The target was a DUF4833 domain-containing protein from Flavobacterium. The site lay across several of its strands, which mix hydrophobic and acidic side chains, and took in a short helical stretch and a neighbouring loop. The binder was a nanobody of 126 residues. Structures and outcomes alike came from computational prediction, and none was measured.

Target sequence: MAQKDCNAYRNGKFKLVDAASKTTYLIERKGKLQTESIVGTSDKLDFIVNWIDDCTYSLTPTPKTQEFLKSDLVVYTKIIGINAKELVLVTYIKDVPNSEIEMKVQIID

Starting nanobody: QVQLQESGGGLVQAGGSLRLSCAASERIEGLLSWGWFRQGPGKEREFAAAIRLDGDSTYYADSVKGRFTISRDNDKNTVYLQMNSLKPDDTAVYYCAALVVDDKGRYPSSIRTMYWGQGTQVTVSS

Predicted structure:
Amino acid sequence: MAQKDCNAYRNGKFKLVDAASKTTYLIERKGKLQTESIVGTSDKLDFIVNWIDDCTYSLTPTPKTQEFLKSDLVVYTKIIGINAKELVLVTYIKDVPNSEIEMKVQIID
Amino acid sequence: QVQLQESGGGLVQAGGSLRLSCAASERIEGLLSWGWFRQGPGKEREFAAAIRLDGDSTYYADSVKGRFTISRDNDKNTVYLQMNSLKPDDTAVYYCAALVVDDKGRYPSSIRTMYWGQGTQVTVSS
């Protein structure tokens, strides 16, 4: 496990490239808000951030995001790895042990 | 939209067996995991069992491990829960649930969708 300095990433900007869809996502976390957008579009989705412990937070879709997604599903995220260029995250649904998905996001300054 | 339909619930005496089925209305694209939750009288809904498709791994709650077996038939778009050695504490409404990952035009924190069935009652008498 990387040295735990998850607090440095309570705020930040990140990028995720999905090779299968050829889509680049921008992720900005600032205060209690995470905004996700797709490069090349004007669309954005907002999520409410709630930190559970130093390295774990939940993302609750805002009412506008819930309406767009037709879903109120809350996703939990744990930072399990940190290096100079990226975070390694595990995302999951609370109390659903078969729901875990690992992803990597690039850190953008 | 995918619809899930449970069947096989009913009344059974303690020590008995039941087999639940859950049929999907169509092939489920992006299916990550398929399984069962249950909600007993006056209790919160809880995870019971699931099969994860990216390695055929099975997951069971401690309370059912060794007595329940999950399986699926991909050709029939159906998941099964074989319940043996039933106890009165197994009395619950059993819900089929499918966890789907849909990466087509999906934002990173919204790639999951949970589909739920209507539920089937299992009652275990002493």

Residues are numbered sequentially along each chain, without an antibody numbering scheme. At the start, the nanobody's CDR3 lay over the strands, while CDR1, CDR2 and framework residues met the target loop around P97 and N98. Each variant was built on and compared with the reference, meaning the best design so far. Substituted positions always belong to the nanobody.

## Variant 1: position 111

The first substitution was I to V at position 111, in CDR3, where isoleucine only grazed target I101. The variant was predicted to bind worse. Valine made the same marginal contact, and nanobody M114 lost its packing against target I93. The smaller side chain may have supported the loop less well.

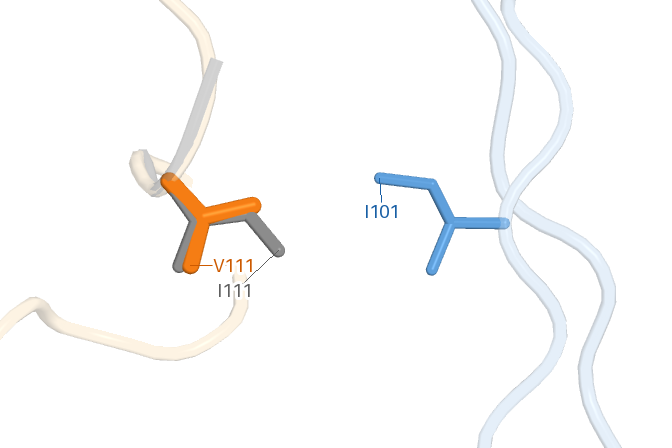
I to V at position 111 near target I101, with the old side chain gray, the new one orange and target residues blue. Each close-up shows one of several predicted models, with close polar atoms joined by dashes; the discussion ignores those that don't recur across predictions.

## Variant 2: positions 33, 52 and 107

This variant combined S to A at position 33 (CDR1), R to K at position 52 (CDR2) and Y to F at position 107 (CDR3). S33 had hydrogen-bonded to target N98, R52 had bonded to the backbone of target N98 and E100, and Y107 had rested on target E36, S37, I38 and L45.

Together they were predicted to be neutral. Alanine had no lasting contact and lysine merely packed against N98, while phenylalanine kept the tyrosine's partners and added target D43 and K44. Either the lost hydrogen bonds mattered little or the wider packing offset them.

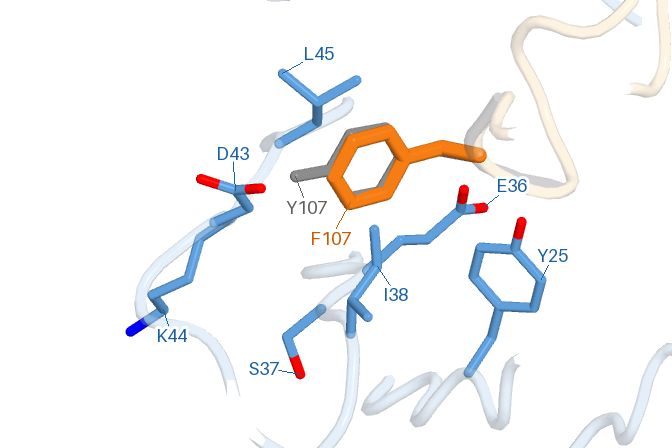
Y to F at position 107, with target E36, S37, I38, D43, K44 and L45.

## Variant 3: positions 106, 107 and 109

Three CDR3 residues changed: R to A at position 106, Y to I at position 107 and S to N at position 109. R106 had bonded through its backbone to target Y25, and Y107 had covered the patch around target I38 and L45. S109 had touched target F47 and held target E36 through both backbone and side chain.

The result was a far poorer predicted binder. Alanine kept the backbone bond, but isoleucine reached only Y25 and E36. Asparagine bonded to E36 without the backbone link and touched target L59 instead of F47. A looser hold around E36 was a plausible cause, though no single substitution could be blamed.

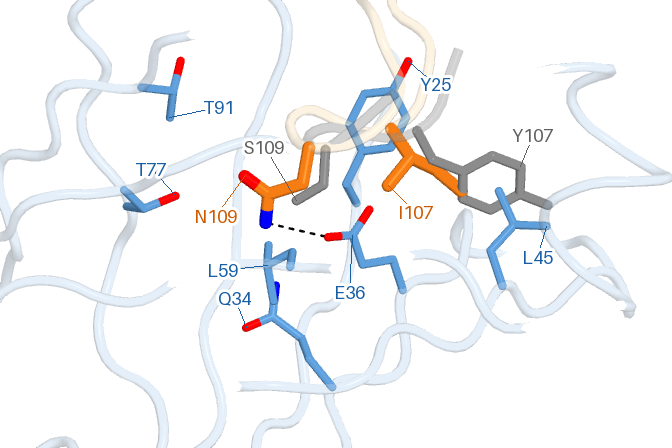
Y to I at position 107 and S to N at position 109, with target Y25, E36, L45 and L59.

## Variant 4: position 108

P to V at position 108 replaced a CDR3 proline that sat against target L16, Y25, I27 and E36. The substitution was predicted to be deleterious. Valine touched only Y25, and nanobody S109 lost its backbone bond to E36 and its contact with target F47, although nanobody S110 and I111 gained contacts. Proline restricts the backbone, so it probably helped hold this turn in shape.

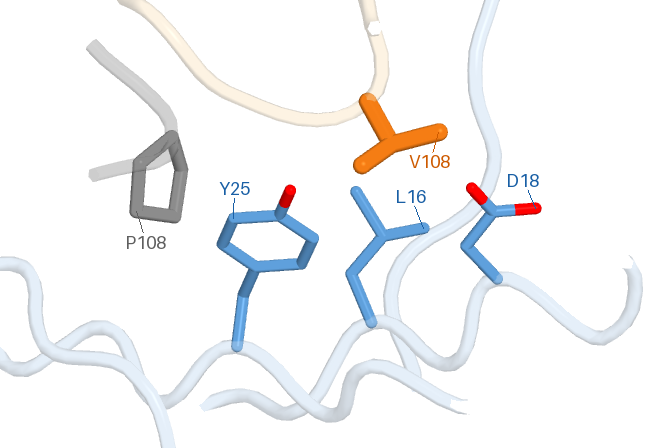
P to V at position 108, with the old binder laid onto the new pose, near target L16, D18 and Y25.

## Variant 5: positions 106, 107 and 109

The substitutions were R to L at position 106, Y to H at position 107 and S to T at position 109. The original residues had supplied the backbone bond to target Y25, the packing around target L45 and the hold on target E36, respectively.

Predicted binding was about the same. Leucine touched target I38, and histidine lay on target E36, S37 and L45. Threonine still bonded to E36 and packed against target I27 and M103. Keeping a ring at 107 and a small hydroxyl side chain at 109 may explain the contrast with variant 3.

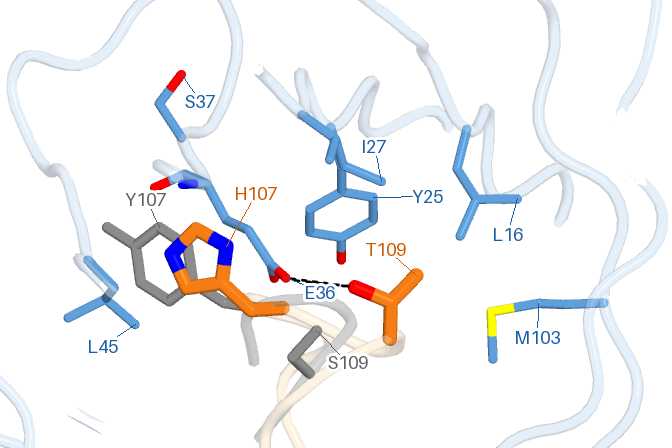
Y to H at position 107 and S to T at position 109, with target I27, E36, S37, L45 and M103.

## Variant 6: positions 59, 99 and 108

Y to D at position 59 (CDR2) came with L to T at position 99 and P to F at position 108 (both CDR3). Y59 had packed against target P97 and N98, L99 against target S99, and P108 against the strands around target Y25.

This variant was predicted to bind worse. Aspartate and threonine scarcely reached the target. Phenylalanine kept the proline's partners and added target M103 and V105, and nanobody R52 gained a salt bridge to target E100. Thinner packing on the target loop, the missing proline or both could have outweighed those gains.

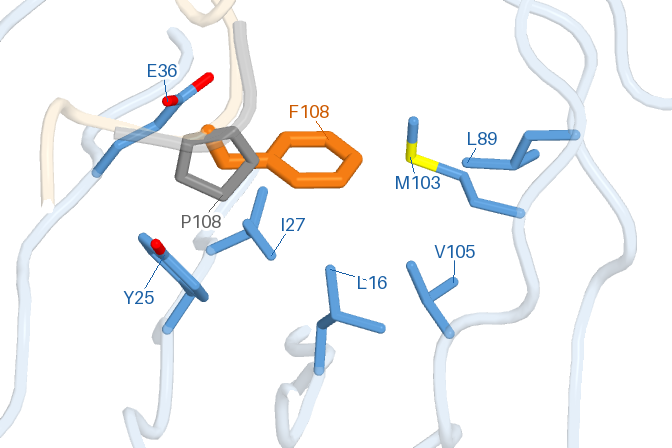
P to F at position 108, with target L16, Y25, I27, E36, M103 and V105.

## Variant 7: position 112

R to Y at position 112 altered a CDR3 residue lying on target T91, I93 and I101. The arginine had hydrogen-bonded to the T91 side chain and to the backbone of T91 and target S99.

The variant was a better predicted binder and became the reference. Tyrosine kept those bonds and extended the packing to target V75. This largely hydrophobic patch probably suited an uncharged side chain better than a charged one.

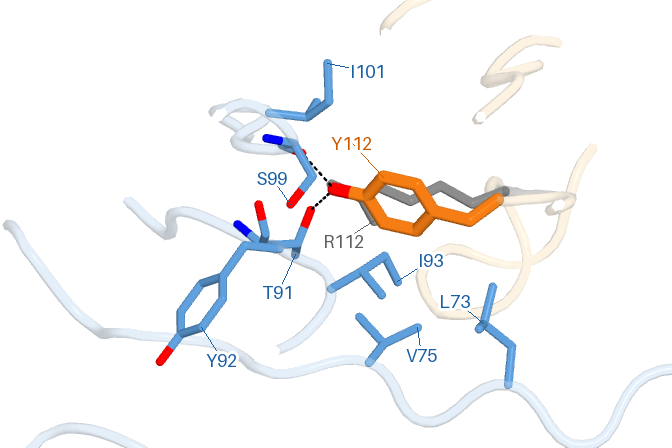
R to Y at position 112, with target V75, T91, I93, S99 and I101.

## Variant 8: position 107

Y to S at position 107 removed a ring that now touched target Y25, E36, S37, I38 and L45. It was predicted to be deleterious. Serine hydrogen-bonded to E36 but left the other partners, and nanobody G105 lost a backbone bond to target D18 that had appeared in variant 7. The new bond apparently did not repay the lost packing.

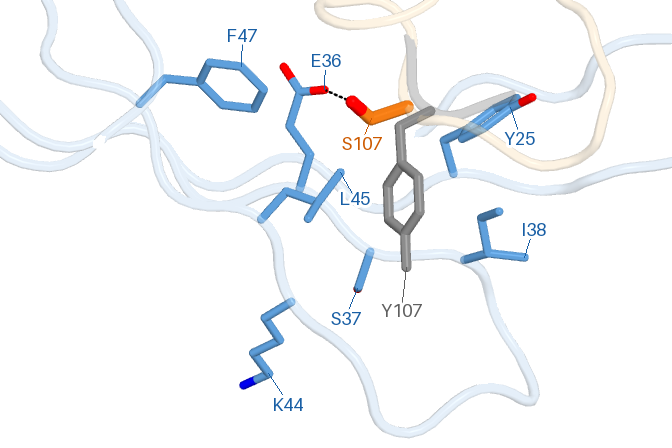
Y to S at position 107, with target Y25, E36, S37, I38 and L45.

## Variant 9: positions 103, 107 and 111

This variant made three CDR3 substitutions: D to R at position 103, Y to S at position 107 and I to W at position 111. D103 had brushed target D18, Y107 had spread from target Y25 to L45, and I111 had packed against target I101.

It was predicted to bind better, and all three were carried into the new reference. Arginine formed a salt bridge with D18, replacing a pairing of like charges. Tryptophan lay against target L16, D18 and Y25, and serine again bonded to target E36. Because serine alone had been unfavorable, the gain probably came from arginine, tryptophan or the combination.

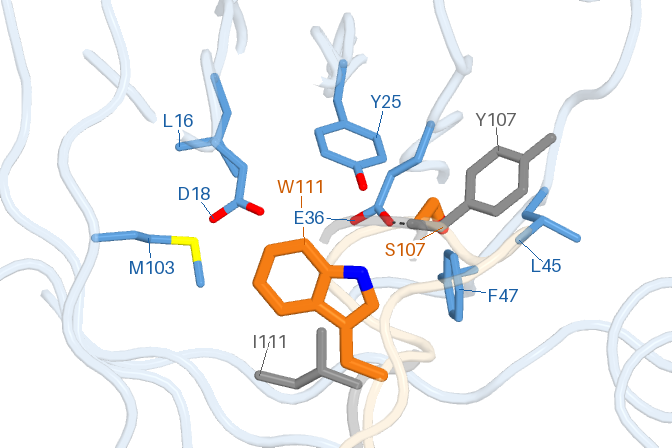
Y to S at position 107 and I to W at position 111, with target L16, D18, Y25 and E36.

## Variant 10: positions 51, 108 and 109

I to H at position 51 (CDR2) was combined with P to I at position 108 and S to Y at position 109. I51 had hardly touched target N98. P108 now sat on target L16, Y25 and M103, and S109 still held target E36 and touched target F47.

The variant was a poorer predicted binder. Histidine made no stable contact, and isoleucine added target I27. Tyrosine reached target P61, L69, L73 and V75 and bonded to target S71, but gave up the side-chain bond to E36. Nanobody S107 and Y112 also lost contacts, suggesting that the bulkier pair had shifted CDR3.

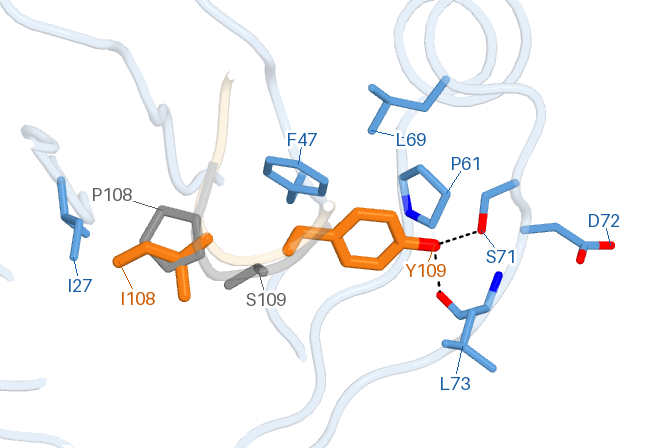
S to Y at position 109 and P to I at position 108, with target I27, F47, P61, L69, S71 and L73.

## Variant 11: position 108

P to F at position 108 was made alone, replacing the proline on target L16, Y25 and M103. The variant was predicted to bind worse. Phenylalanine kept those partners, added target I27 and E36, and bonded to E36 through its backbone. The contacts did not explain the outcome, but lost backbone rigidity might.

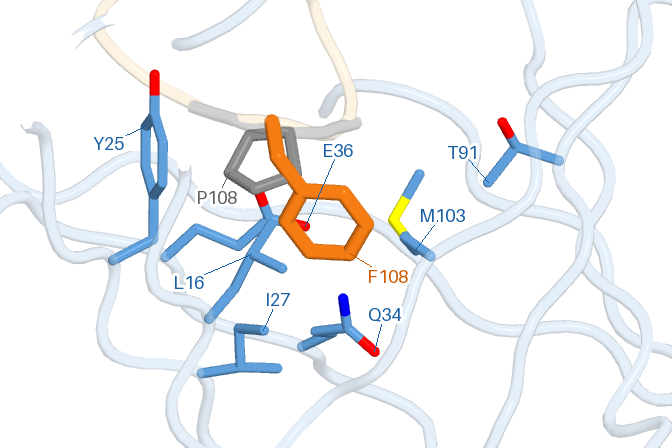
P to F at position 108, with target L16, Y25, I27, E36 and M103.

## Variant 12: position 112

Y to L at position 112 replaced the tyrosine that packed against target V75, T91, I93, S99 and I101 and hydrogen-bonded to T91 and S99. The substitution was predicted to be beneficial, and the variant became the reference.

Leucine made no hydrogen bonds and packed against target T91, Y92, I93 and I101, while nanobody M114 regained its contact with I93. The progression from arginine through tyrosine to leucine suggested that nonpolar fit mattered more here than hydrogen bonding.

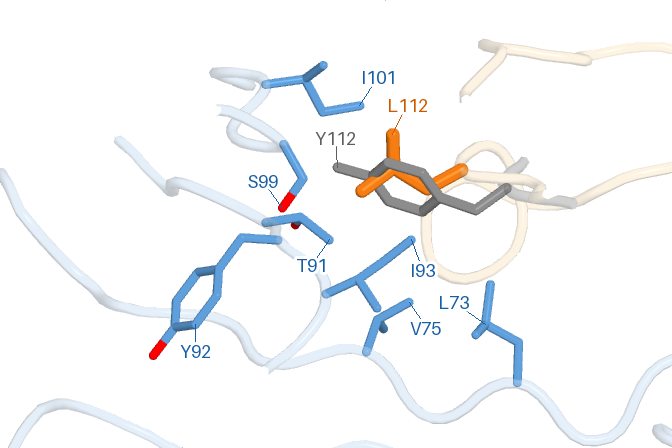
Y to L at position 112, with target T91, Y92, I93, S99 and I101.

## Variant 13: position 108

P to I at position 108 again changed the residue on target L16, Y25 and M103. This gave a poorer predicted binder. Isoleucine added target I27 and a backbone bond to target E36, but nanobody S107 lost its bond to E36 and its packing on target L45. The proline may have been positioning its neighbours, and its loss could also have contributed in variant 10.

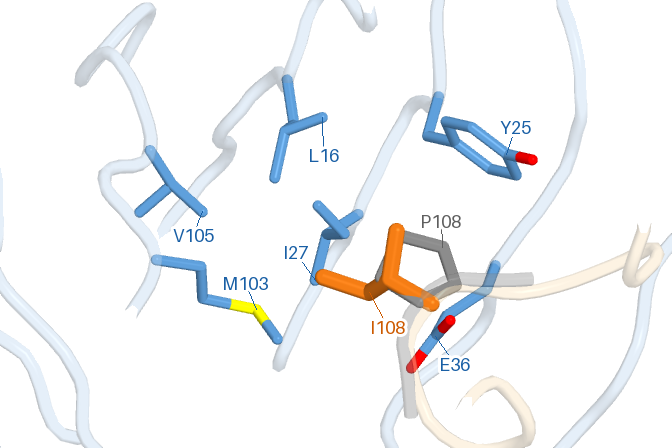
P to I at position 108, with target L16, Y25, I27, E36 and M103.

## Variant 14: position 108

P to Y at position 108 put a large, polar ring where proline met target L16, Y25 and M103. The variant was predicted to bind far worse. Tyrosine left Y25 and reached target I27, E36 and L89, and nanobody R103 stopped packing against target D18. Beyond the loss of proline, placing a hydroxyl among mostly hydrophobic residues may have carried an extra cost.

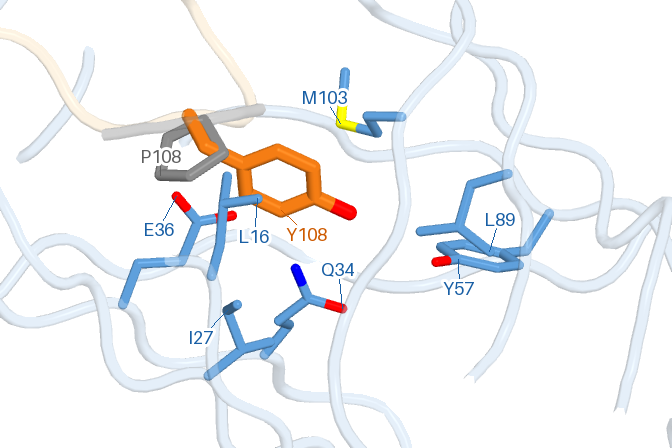
P to Y at position 108, with target L16, I27, E36, L89 and M103.

## Variant 15: positions 106, 110 and 114

The substitutions, all in CDR3, were R to L at position 106, S to G at position 110 and M to L at position 114. R106 and S110 had both packed against target L69, with R106 also bonding to its backbone, and M114 had rested on target I93.

The set was predicted to be deleterious. L106 turned to target I38, L45 and F68, glycine made only faint contact, and L114 moved to target L73. Nanobody L112 lost target T91 and Y92. A more flexible loop or weaker packing around 112 could have been responsible, but the substitutions could not be separated.

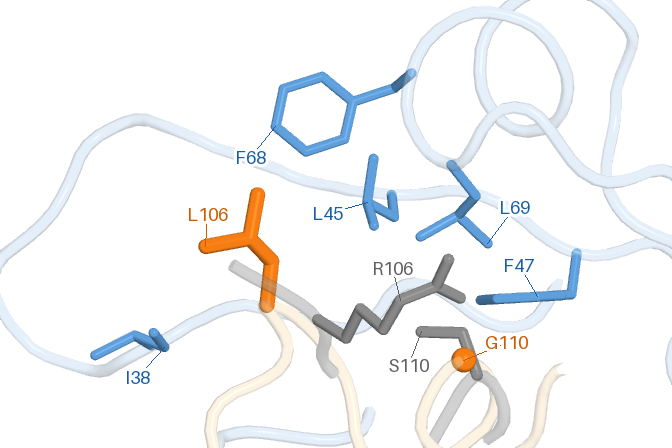
R to L at position 106 and S to G at position 110, with target I38, L45, F47, F68 and L69.

## Variant 16: position 106

R to H at position 106 replaced the arginine that packed against target L69 and bonded to its backbone. The substitution was predicted to be neutral, and the reference was kept. Histidine retained the packing without the bond, which therefore seemed to contribute little.

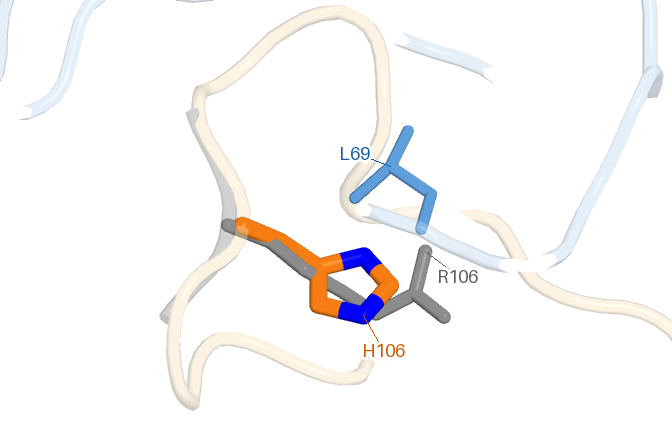
R to H at position 106, with target L69.

## The final design

The best design was variant 12, which was predicted to bind far better than the start and had a confidently modelled interface. It carried D to R at position 103, Y to S at position 107, I to W at position 111 and R to L at position 112.

Final nanobody: QVQLQESGGGLVQAGGSLRLSCAASERIEGLLSWGWFRQGPGKEREFAAAIRLDGDSTYYADSVKGRFTISRDNDKNTVYLQMNSLKPDDTAVYYCAALVVDRKGRSPSSWLTMYWGQGTQVTVSS

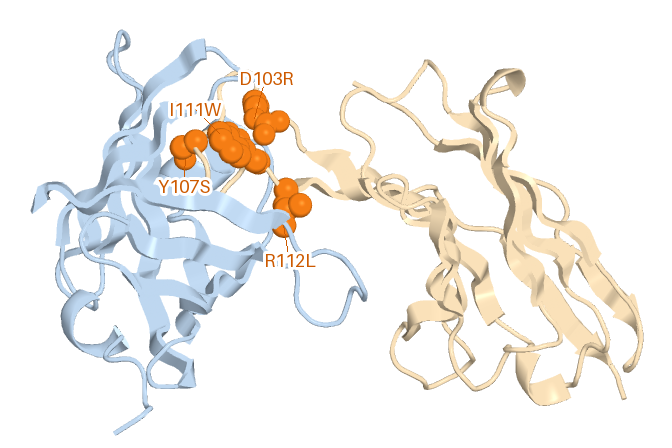
The final complex, with the target pale blue, the binder pale orange and side chains that differ from the start as orange spheres.

## What the predictions favored

CDR3 carried most of the modelled interface. The clearest preferences were a nonpolar side chain at 112, with leucine the best tried against target T91, I93 and I101, and proline at 108 against target L16, Y25 and M103. A positive charge at 103 facing target D18 and a large aromatic at 111 over target Y25 were favored as a pair, alongside serine at 107. Without that pair, tyrosine did better than serine at 107.

Position 109 appeared to suit a small hydroxyl side chain bonding to target E36, whereas 106 tolerated histidine. Nanobody F37, F47, R52 and Y59 covered the target loop from V96 to E100, though none was tested alone.

The predictions argued against shrinking 111, returning a charge to 112 and, most consistently, replacing P108, even when the replacement touched more of the target.